Biochemist: What surface of the target does the binder cover? The target is a bacterial class II cytochrome c: MNKKLKMTVLALVSSAILSTAVQASNFKEADDAIHYRQSAFSLMAHNFGDMGAMLKGKKPFDSEIFAMRAQNVAALSKLPLEGFIPGSDQGETEALAKIWTEKSDFDAKMKTLQDNAAALLLASASDDKKLLKQSFMQVAKSCKGCHDVYKKD

The starting design is an 87-residue minibinder: DDKKKAFALYLAFEALMERDDVDADDKEDGLEILDEIIENKDYDSYKIALMYFNVDEIKIMIEILKELPSSPEFDEAIKVLKEDLEE

Structure prediction before any mutation:
């Protein structure tokens, strides 16, 4: 009787542990999450903009700097998603509440940005200027595609 | 308005396809993105098509359009291209 009860309790505890695998939020409040993702987007925009200035001919093209910027964009593109916690459409943000009701589409658009940023990084190691421009453009389209749906105008 | 700008750039790029003064791949890629923008009615994306061209190419395109018979569409395209140089 005691061994069966212990086995039953252990099984329930194991199931409860598996079902309560809480994704610990690193954010004390929604404002901290907002600041985190906005900082990541700001750094990403700076690195991406410098790459654009080189491609546009507004500054000399330096392949080593361009690749470093592409590496930063690829890494930074992975950060904002954890800063989109429930309720973080309130306060000093331009994020729309529909992010949470359309979360699978929002996540897919964030994944597309990450994938295109990774492709831009790979292209940055090539001598193919057409590939560089096309890969850069796919990142730009990814940014706009998400903003058009999930950002306040 | 963005629709007027997108159509003006499209017509300008079509007229420029016969020229060899601007990189053919850049013109083809720019025209392809403008086709997509117009088809999807995503007119405020017209600036993305201009990211294919460096500032020297933009200047050359302006000078070529000034040599062509004037039209409201080419005048608008020249205005958009000049705005791109200032950004």
């Amino acid at each position: 009787m005691n061994k069966k009860l212990k086995m039953t309790v252990l099984a329930l505890v194991s199931s409860a542990i598996l079902s309560t695998a809480v994704q610990a939020s690193n954010f004390k409040e929604a404002d901290d999450a907002i600041h985190y993702r906005q900082s990541a987007f700001s750094l990403m925009a700076h690195n991406f903009g410098d790459m654009g200035a080189m491609l546009k001919g507004k500054k000399p093209f330096d392949s080593e700097i361009f690749a470093m910027r592409a590496q930063n964009v690829a890494a930074l593109s992975k950060l904002p998603l954890e800063g989109f916690i429930p309720g973080s459409d309130q306060g000093e943000t331009e994020a729309l509440a529909k992010i949470w009701t359309e979360k699978s589409d929002f996540d897919a658009k964030m994944k597309t940005l990450q994938d295109n940023a990774a492709a831009l990084l790979l292209a940055s190691a090539s001598d193919d200027k057409k590939l560089l421009k096309q890969s850069f453009m796919q990142v730009a389209k990814s940014c706009k595609g998400c903003h058009d749906v999930y950002k306040k105008d | 308005d963005d629709k007027k700008k997108a159509f003006a750039l499209y017509l300008a790029f079509e007229a420029l396809m016969e020229r060899d003064d601007v990189d053919a791949d850049d013109k083809e890629d720019g025209l392809e993105i403008l086709d997509e923008i117009i088809e999807n009615k995503d007119y405020d994306s017209y600036k993305i098509a201009l990211m294919y061209f460096n500032v020297d190419e933009i200047k050359i395109m302006i000078e070529i359009l000034k040599e062509l018979p004037s039209s409201p569409e080419f005048d608008e395209a020249i205005k958009v291209l000049k705005e791109d140089l200032e950004e």

Structural biologist: It covers a mostly helical patch, where target Phe136, Met137 and Ala140 lie among many lysines. All the structures and outcomes we discuss are computed, not measured.

Biochemist: What does mutating binder Asn54 to Tyr do?

Structural biologist: It is predicted to be strongly deleterious. This loop Asn rests against target Lys56, whereas the mutant cannot be placed reliably. The ring may be too bulky here.

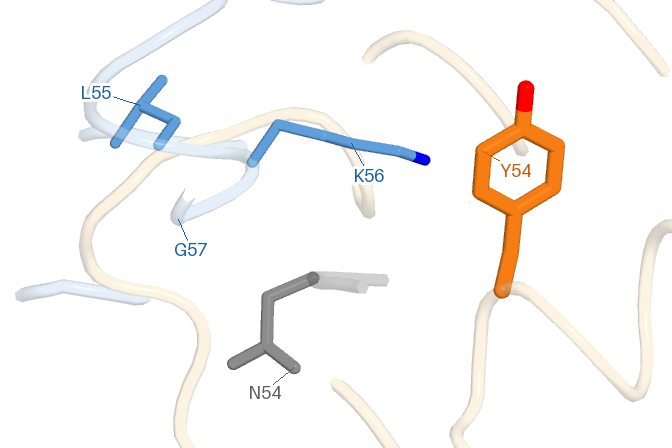
Asn54 (gray) to Tyr (orange), overlaid on the earlier pose, near target Lys56 (blue). Dashes in these pictures mark polar contacts in a single prediction; some don't hold up in repeat predictions, and the text doesn't count them.

Biochemist: And Asp25 to Ser, Glu36 to Arg and Asn54 to Lys?

Structural biologist: That mutant is predicted to bind more weakly. Position 54 still meets target Lys56, but Ser25 only grazes target Lys130, and Arg36 loses the salt bridge to target Lys141. Added positive charge probably suits these lysines poorly.

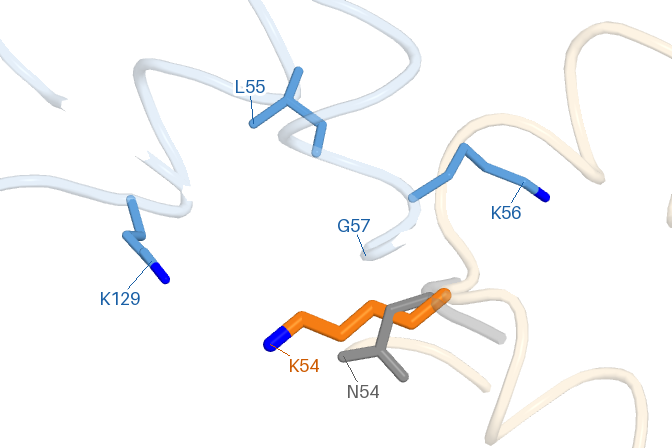
Asn54 to Lys, near target Lys56 and Lys129.

Biochemist: What about Ile48 to Leu, in helix 3?

Structural biologist: It is predicted to boost binding, giving us the current lead. Ile touches target Met137 and Lys141, while Leu keeps only Met137, so contacts alone don't explain the gain.

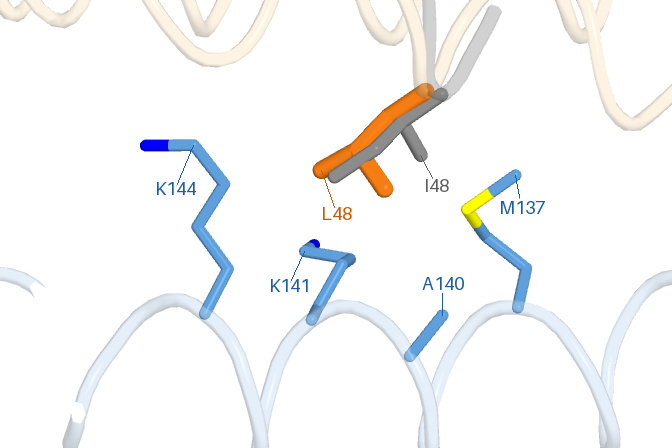
Ile48 to Leu, near target Met137 and Lys141.

Biochemist: Asp29 to Ser, Asp44 to Ser and Met51 to Glu?

Structural biologist: Together they are predicted to diminish binding. Ser29 drops a hydrogen bond to target Gln134, and Ser44 trades a salt bridge to target Lys144 for a hydrogen bond. Met51 covers target Phe136, Met137 and Ala140, but Glu reaches only Met137, plausibly because charge suits that nonpolar patch badly.

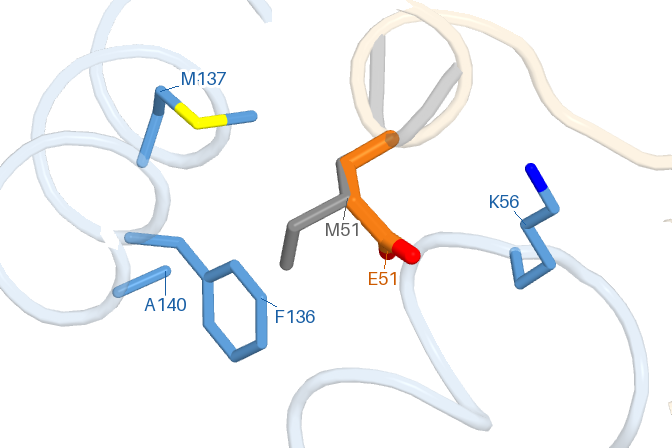
Met51 to Glu, near target Phe136, Met137 and Ala140.

Biochemist: Asp29 to Glu, Met51 to Arg and Tyr52 to Glu?

Structural biologist: This mutant is predicted to bind much more weakly, and its position is uncertain. Two side chains that covered target Met137 become charged, which may disrupt the nonpolar center.

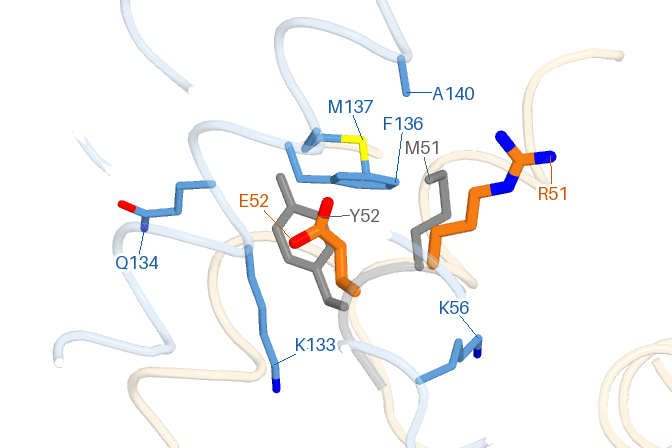
Met51 to Arg and Tyr52 to Glu, overlaid on the earlier pose, near target Met137.

Biochemist: How about Asp25 to Leu, Asp26 to Gln and Ile58 to Leu?

Structural biologist: They are predicted to diminish binding sharply. Helix 2 loosens its contact with target Lys130 and loses its salt bridge to target Lys133, although binder Glu57 picks one up. Position 58 stays marginal.

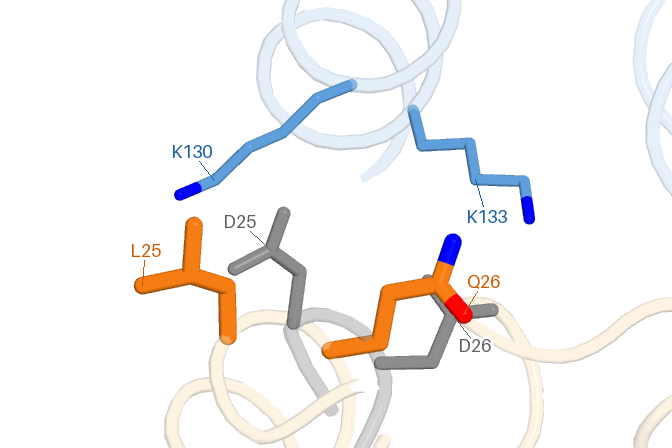
Asp26 to Gln and Asp25 to Leu, near target Lys130 and Lys133.

Biochemist: Asp25 to Glu, Ser45 to Asn and Leu85 to Val?

Structural biologist: The set is predicted to be deleterious. Salt bridges form to target Lys130, but those from binder Glu36 and Asp44 to target Lys141 and Lys144 disappear. Position 45 shifts its hydrogen bond from target Lys144 to Asp148, and Val85 merely brushes the target.

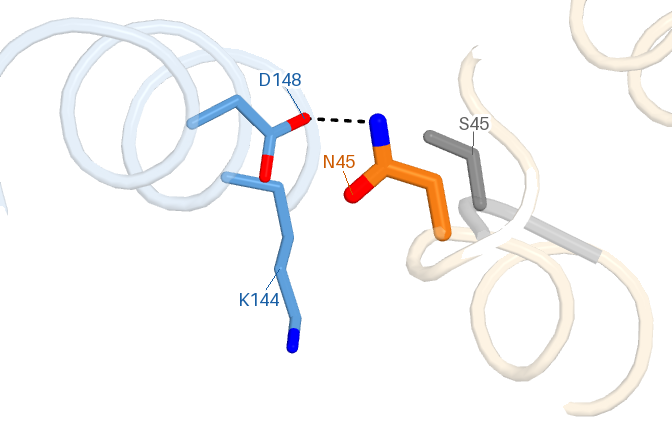
Ser45 to Asn, near target Lys144 and Asp148.

Biochemist: What of Leu48 to Val alone?

Structural biologist: It is predicted to diminish binding. Val adds contacts with target Ala140 and Lys144, but binder Ile33 leaves target Lys141 and binder Met51 leaves target Met137. Perhaps Leu suits this helix better than beta-branched Val or Ile.

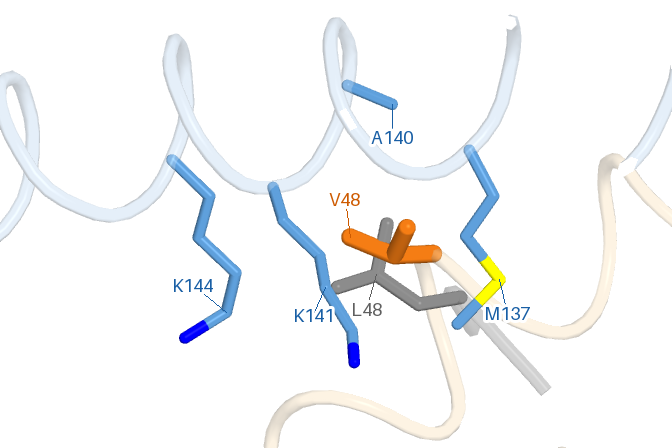
Leu48 to Val, near target Met137, Ala140 and Lys144.

Biochemist: Asp25 to Ile with Asp29 to Ser?

Structural biologist: This mutant is predicted to bind more tightly and becomes the current lead. Ile25 lets go of target Lys130, while binder residues 26 and 29 turn to it from target Lys133 and Gln134. Neither mutation can take sole credit.

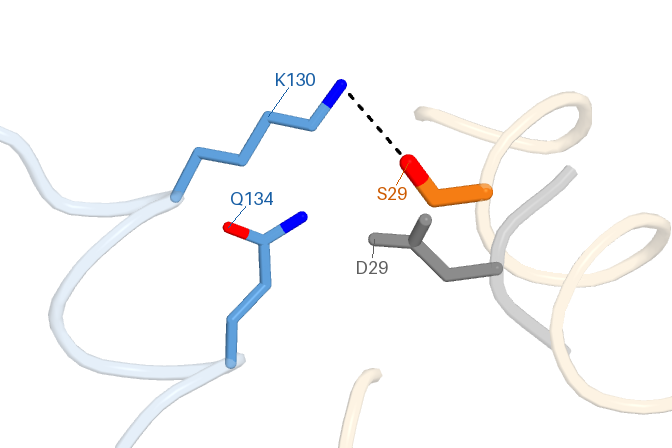
Asp29 to Ser, near target Lys130 and Gln134.

Biochemist: Ile33 to Lys, Leu50 to Met and Val55 to Phe?

Structural biologist: Weaker binding is predicted. Positions 50 and 55 keep their backbone hydrogen bonds to target Lys56, but position 33 no longer touches target Met137, suggesting it needs a nonpolar side chain.

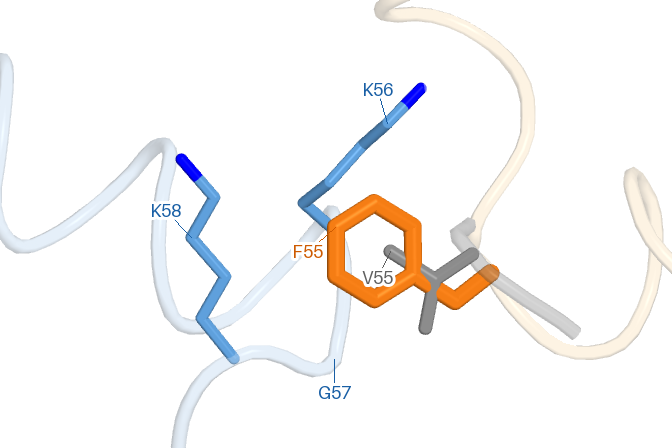
Val55 to Phe, near target Lys56 and Lys58.

Biochemist: And Met51 to Glu, Tyr52 to Phe and Asn54 to Glu?

Structural biologist: They are predicted to be strongly deleterious. Glu54 gains salt bridges to target Lys129 and Lys133, but Glu51 hardly reaches target Phe136 and Ala140, and Phe52 leaves target Met137. Lost nonpolar packing probably outweighs the new bridges.

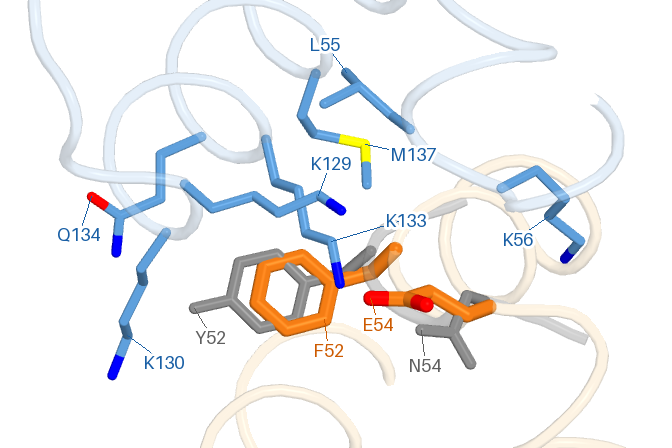
Tyr52 to Phe and Asn54 to Glu, near target Lys129 and Lys133.

Biochemist: Suppose Leu48, Tyr52 and Val55 all go to Trp?

Structural biologist: That is predicted to diminish binding. Trp52 spreads onto target Lys130 and Gln134, and Trp55 keeps the old contacts, but Trp48 loses target Lys141 and binder Met51 slips off target Ala140. The rings may crowd the interface.

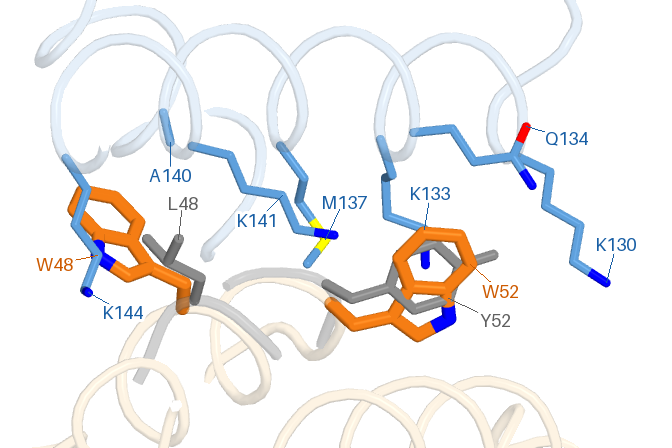
Tyr52 to Trp and Leu48 to Trp, near target Lys133, Met137 and Ala140.

Biochemist: Asp44 to Ser by itself?

Structural biologist: It is predicted to be neutral, so the current lead stays. The salt bridge to target Lys144 becomes a hydrogen bond, a cost perhaps offset by less repulsion from target Asp148.

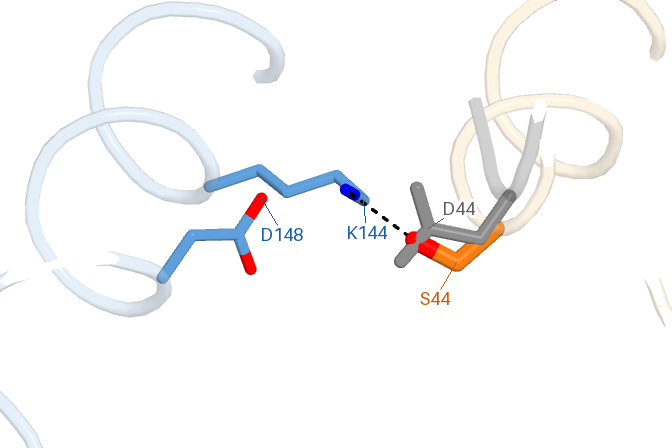
Asp44 to Ser, near target Lys144 and Asp148.

Biochemist: Ile33 to Leu with Asn54 to Glu?

Structural biologist: The pair is predicted to be deleterious. Leu33 stays on target Met137 and Glu54 bridges to target Lys129 and Lys133, but binder Val55 loses packing against target Lys56.

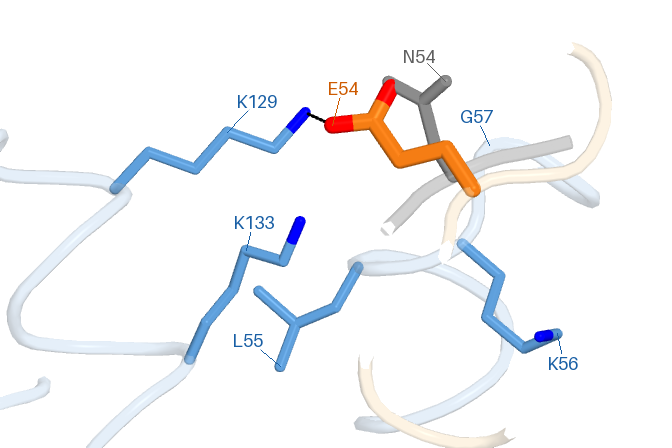
Asn54 to Glu, near target Lys56, Lys129 and Lys133.

Biochemist: Leu48 to Tyr, Ile58 to Arg and Glu87 to Pro?

Structural biologist: Far weaker binding is predicted, with no dependable placement. In the current lead, Leu48 nestles against target Ala140, Lys141 and Lys144, and Glu87 has a backbone hydrogen bond with target Lys58. Any of the three mutations could disturb the fit or fold.

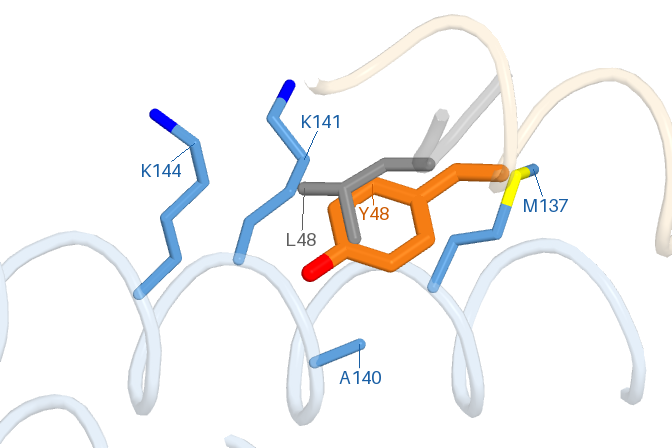
Leu48 to Tyr, near target Ala140, Lys141 and Lys144.

Biochemist: What about Asp44 to Ser with Tyr52 to Phe?

Structural biologist: Binding is predicted to stay about the same, and neither is kept. Ser44 again hydrogen-bonds to target Lys144, while the ring keeps target Lys133 and exchanges target Met137 for Lys130 and Gln134.

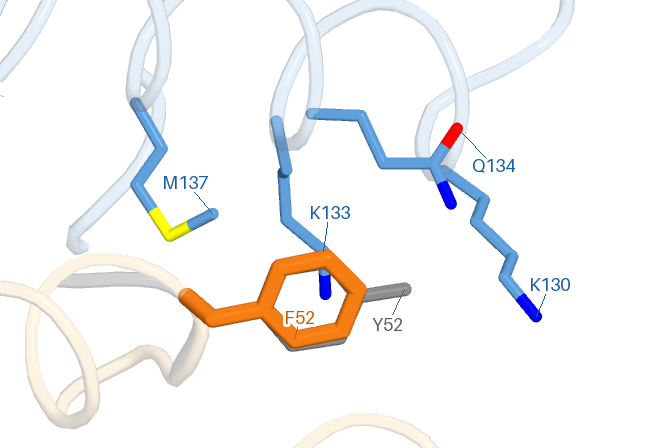
Tyr52 to Phe, near target Lys130, Lys133 and Gln134.

Biochemist: Ser29 to Gln, Tyr52 to Glu and Glu57 to Phe?

Structural biologist: This mutant is predicted to bind much more weakly. Gln29 loses the hydrogen bond to target Lys130, Glu52 lacks the ring's packing against target Lys133, and Phe57 makes no lasting contact. Salt bridges to target Lys130 and Lys141 also vanish.

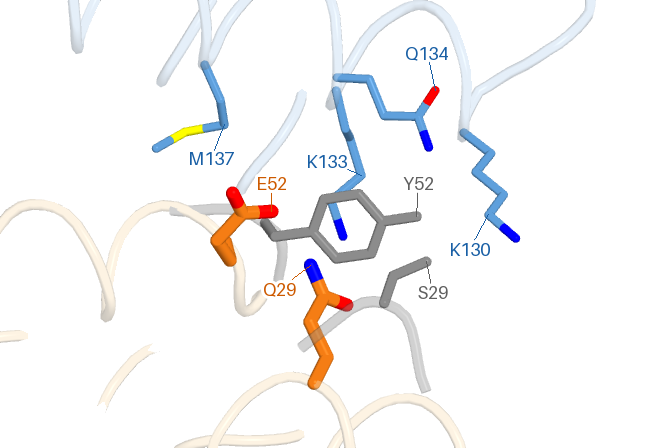
Tyr52 to Glu and Ser29 to Gln, near target Lys130 and Lys133.

Biochemist: Ile33 to Leu, Tyr52 to Phe and Asn54 to Glu?

Structural biologist: The trio is predicted to be beneficial and joins the current lead. Leu33 holds target Met137, the ring shifts from that residue toward target Lys130, and Glu54 bridges to target Lys129 and Lys133. Without Phe52 the other two are predicted to be deleterious, yet Phe52 with Ser44 appears neutral, so the effects seem interdependent.

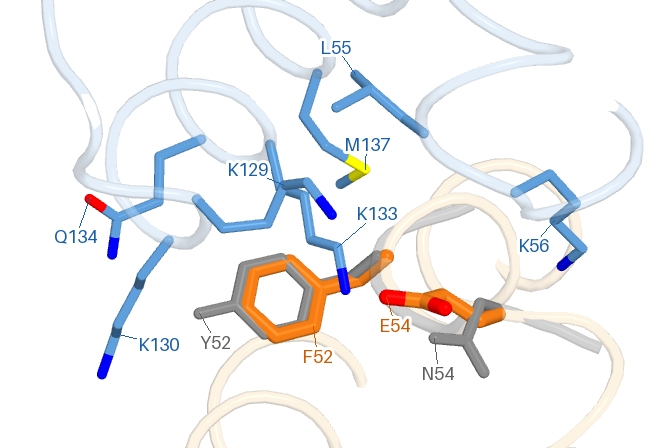
Tyr52 to Phe and Asn54 to Glu, near target Lys129, Lys130 and Lys133.

Biochemist: Ile25 to Asp, Glu54 to Arg and Asp84 to Glu?

Structural biologist: They are predicted to boost binding and are all kept. Arg54 gives up two salt bridges but still lies against target Lys56, to which Glu84 preserves a bridge. Binder Asp25 and Glu28 now pair with target Lys130, and binder Asp26 returns to target Lys133, which may more than compensate.

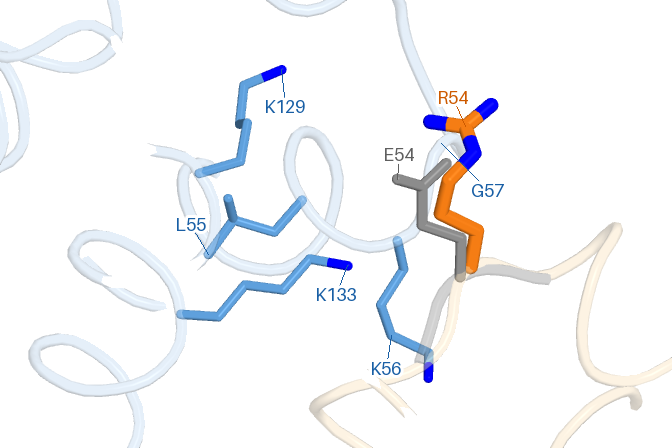
Glu54 to Arg, near target Lys56, Lys129 and Lys133.

Biochemist: Which design is best overall?

Structural biologist: That last mutant, predicted to bind far more tightly than the start: DDKKKAFALYLAFEALMERDDVDADDKESGLELLDEIIENKDYDSYKLALMFFRVDEIKIMIEILKELPSSPEFDEAIKVLKEELEE

It carries Asp29 to Ser, Ile33 to Leu, Ile48 to Leu, Tyr52 to Phe, Asn54 to Arg and Asp84 to Glu.

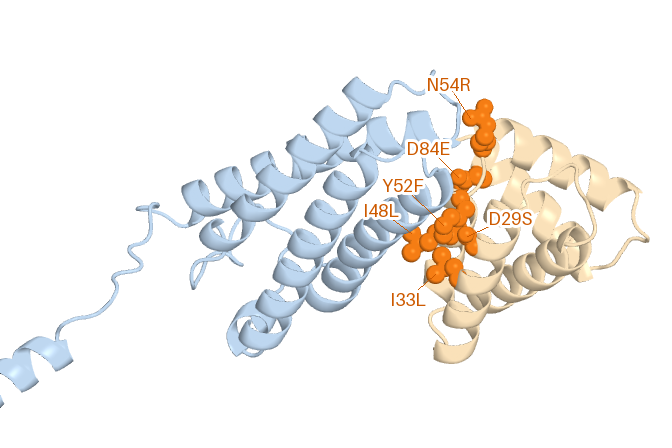
The final complex, target pale blue and binder pale orange, with side chains changed from the start as orange spheres.

Biochemist: So what does this target want from a binder?

Structural biologist: The predictions favor a nonpolar center with an acidic rim. Binder Leu33, Leu48, Met51 and Phe52 gather around target Met137, with Met51 also covering target Phe136 and Ala140. Acids at binder positions 25, 26, 28, 36, 42 and 84 pair with the surrounding lysines, though position 44, close to target Asp148, does about as well with Ser. Backbone hydrogen bonds from binder positions 50, 53 and 55 hold target Lys56.

The predictions disfavor Tyr at binder position 54, where either charge can work in a suitable context, and prefer Leu to Val or Ile at 48. Judging only from combined mutations, they also argue against charge at 33, 51 or 52, very large rings at 48, and removing the acids at 26 or 36.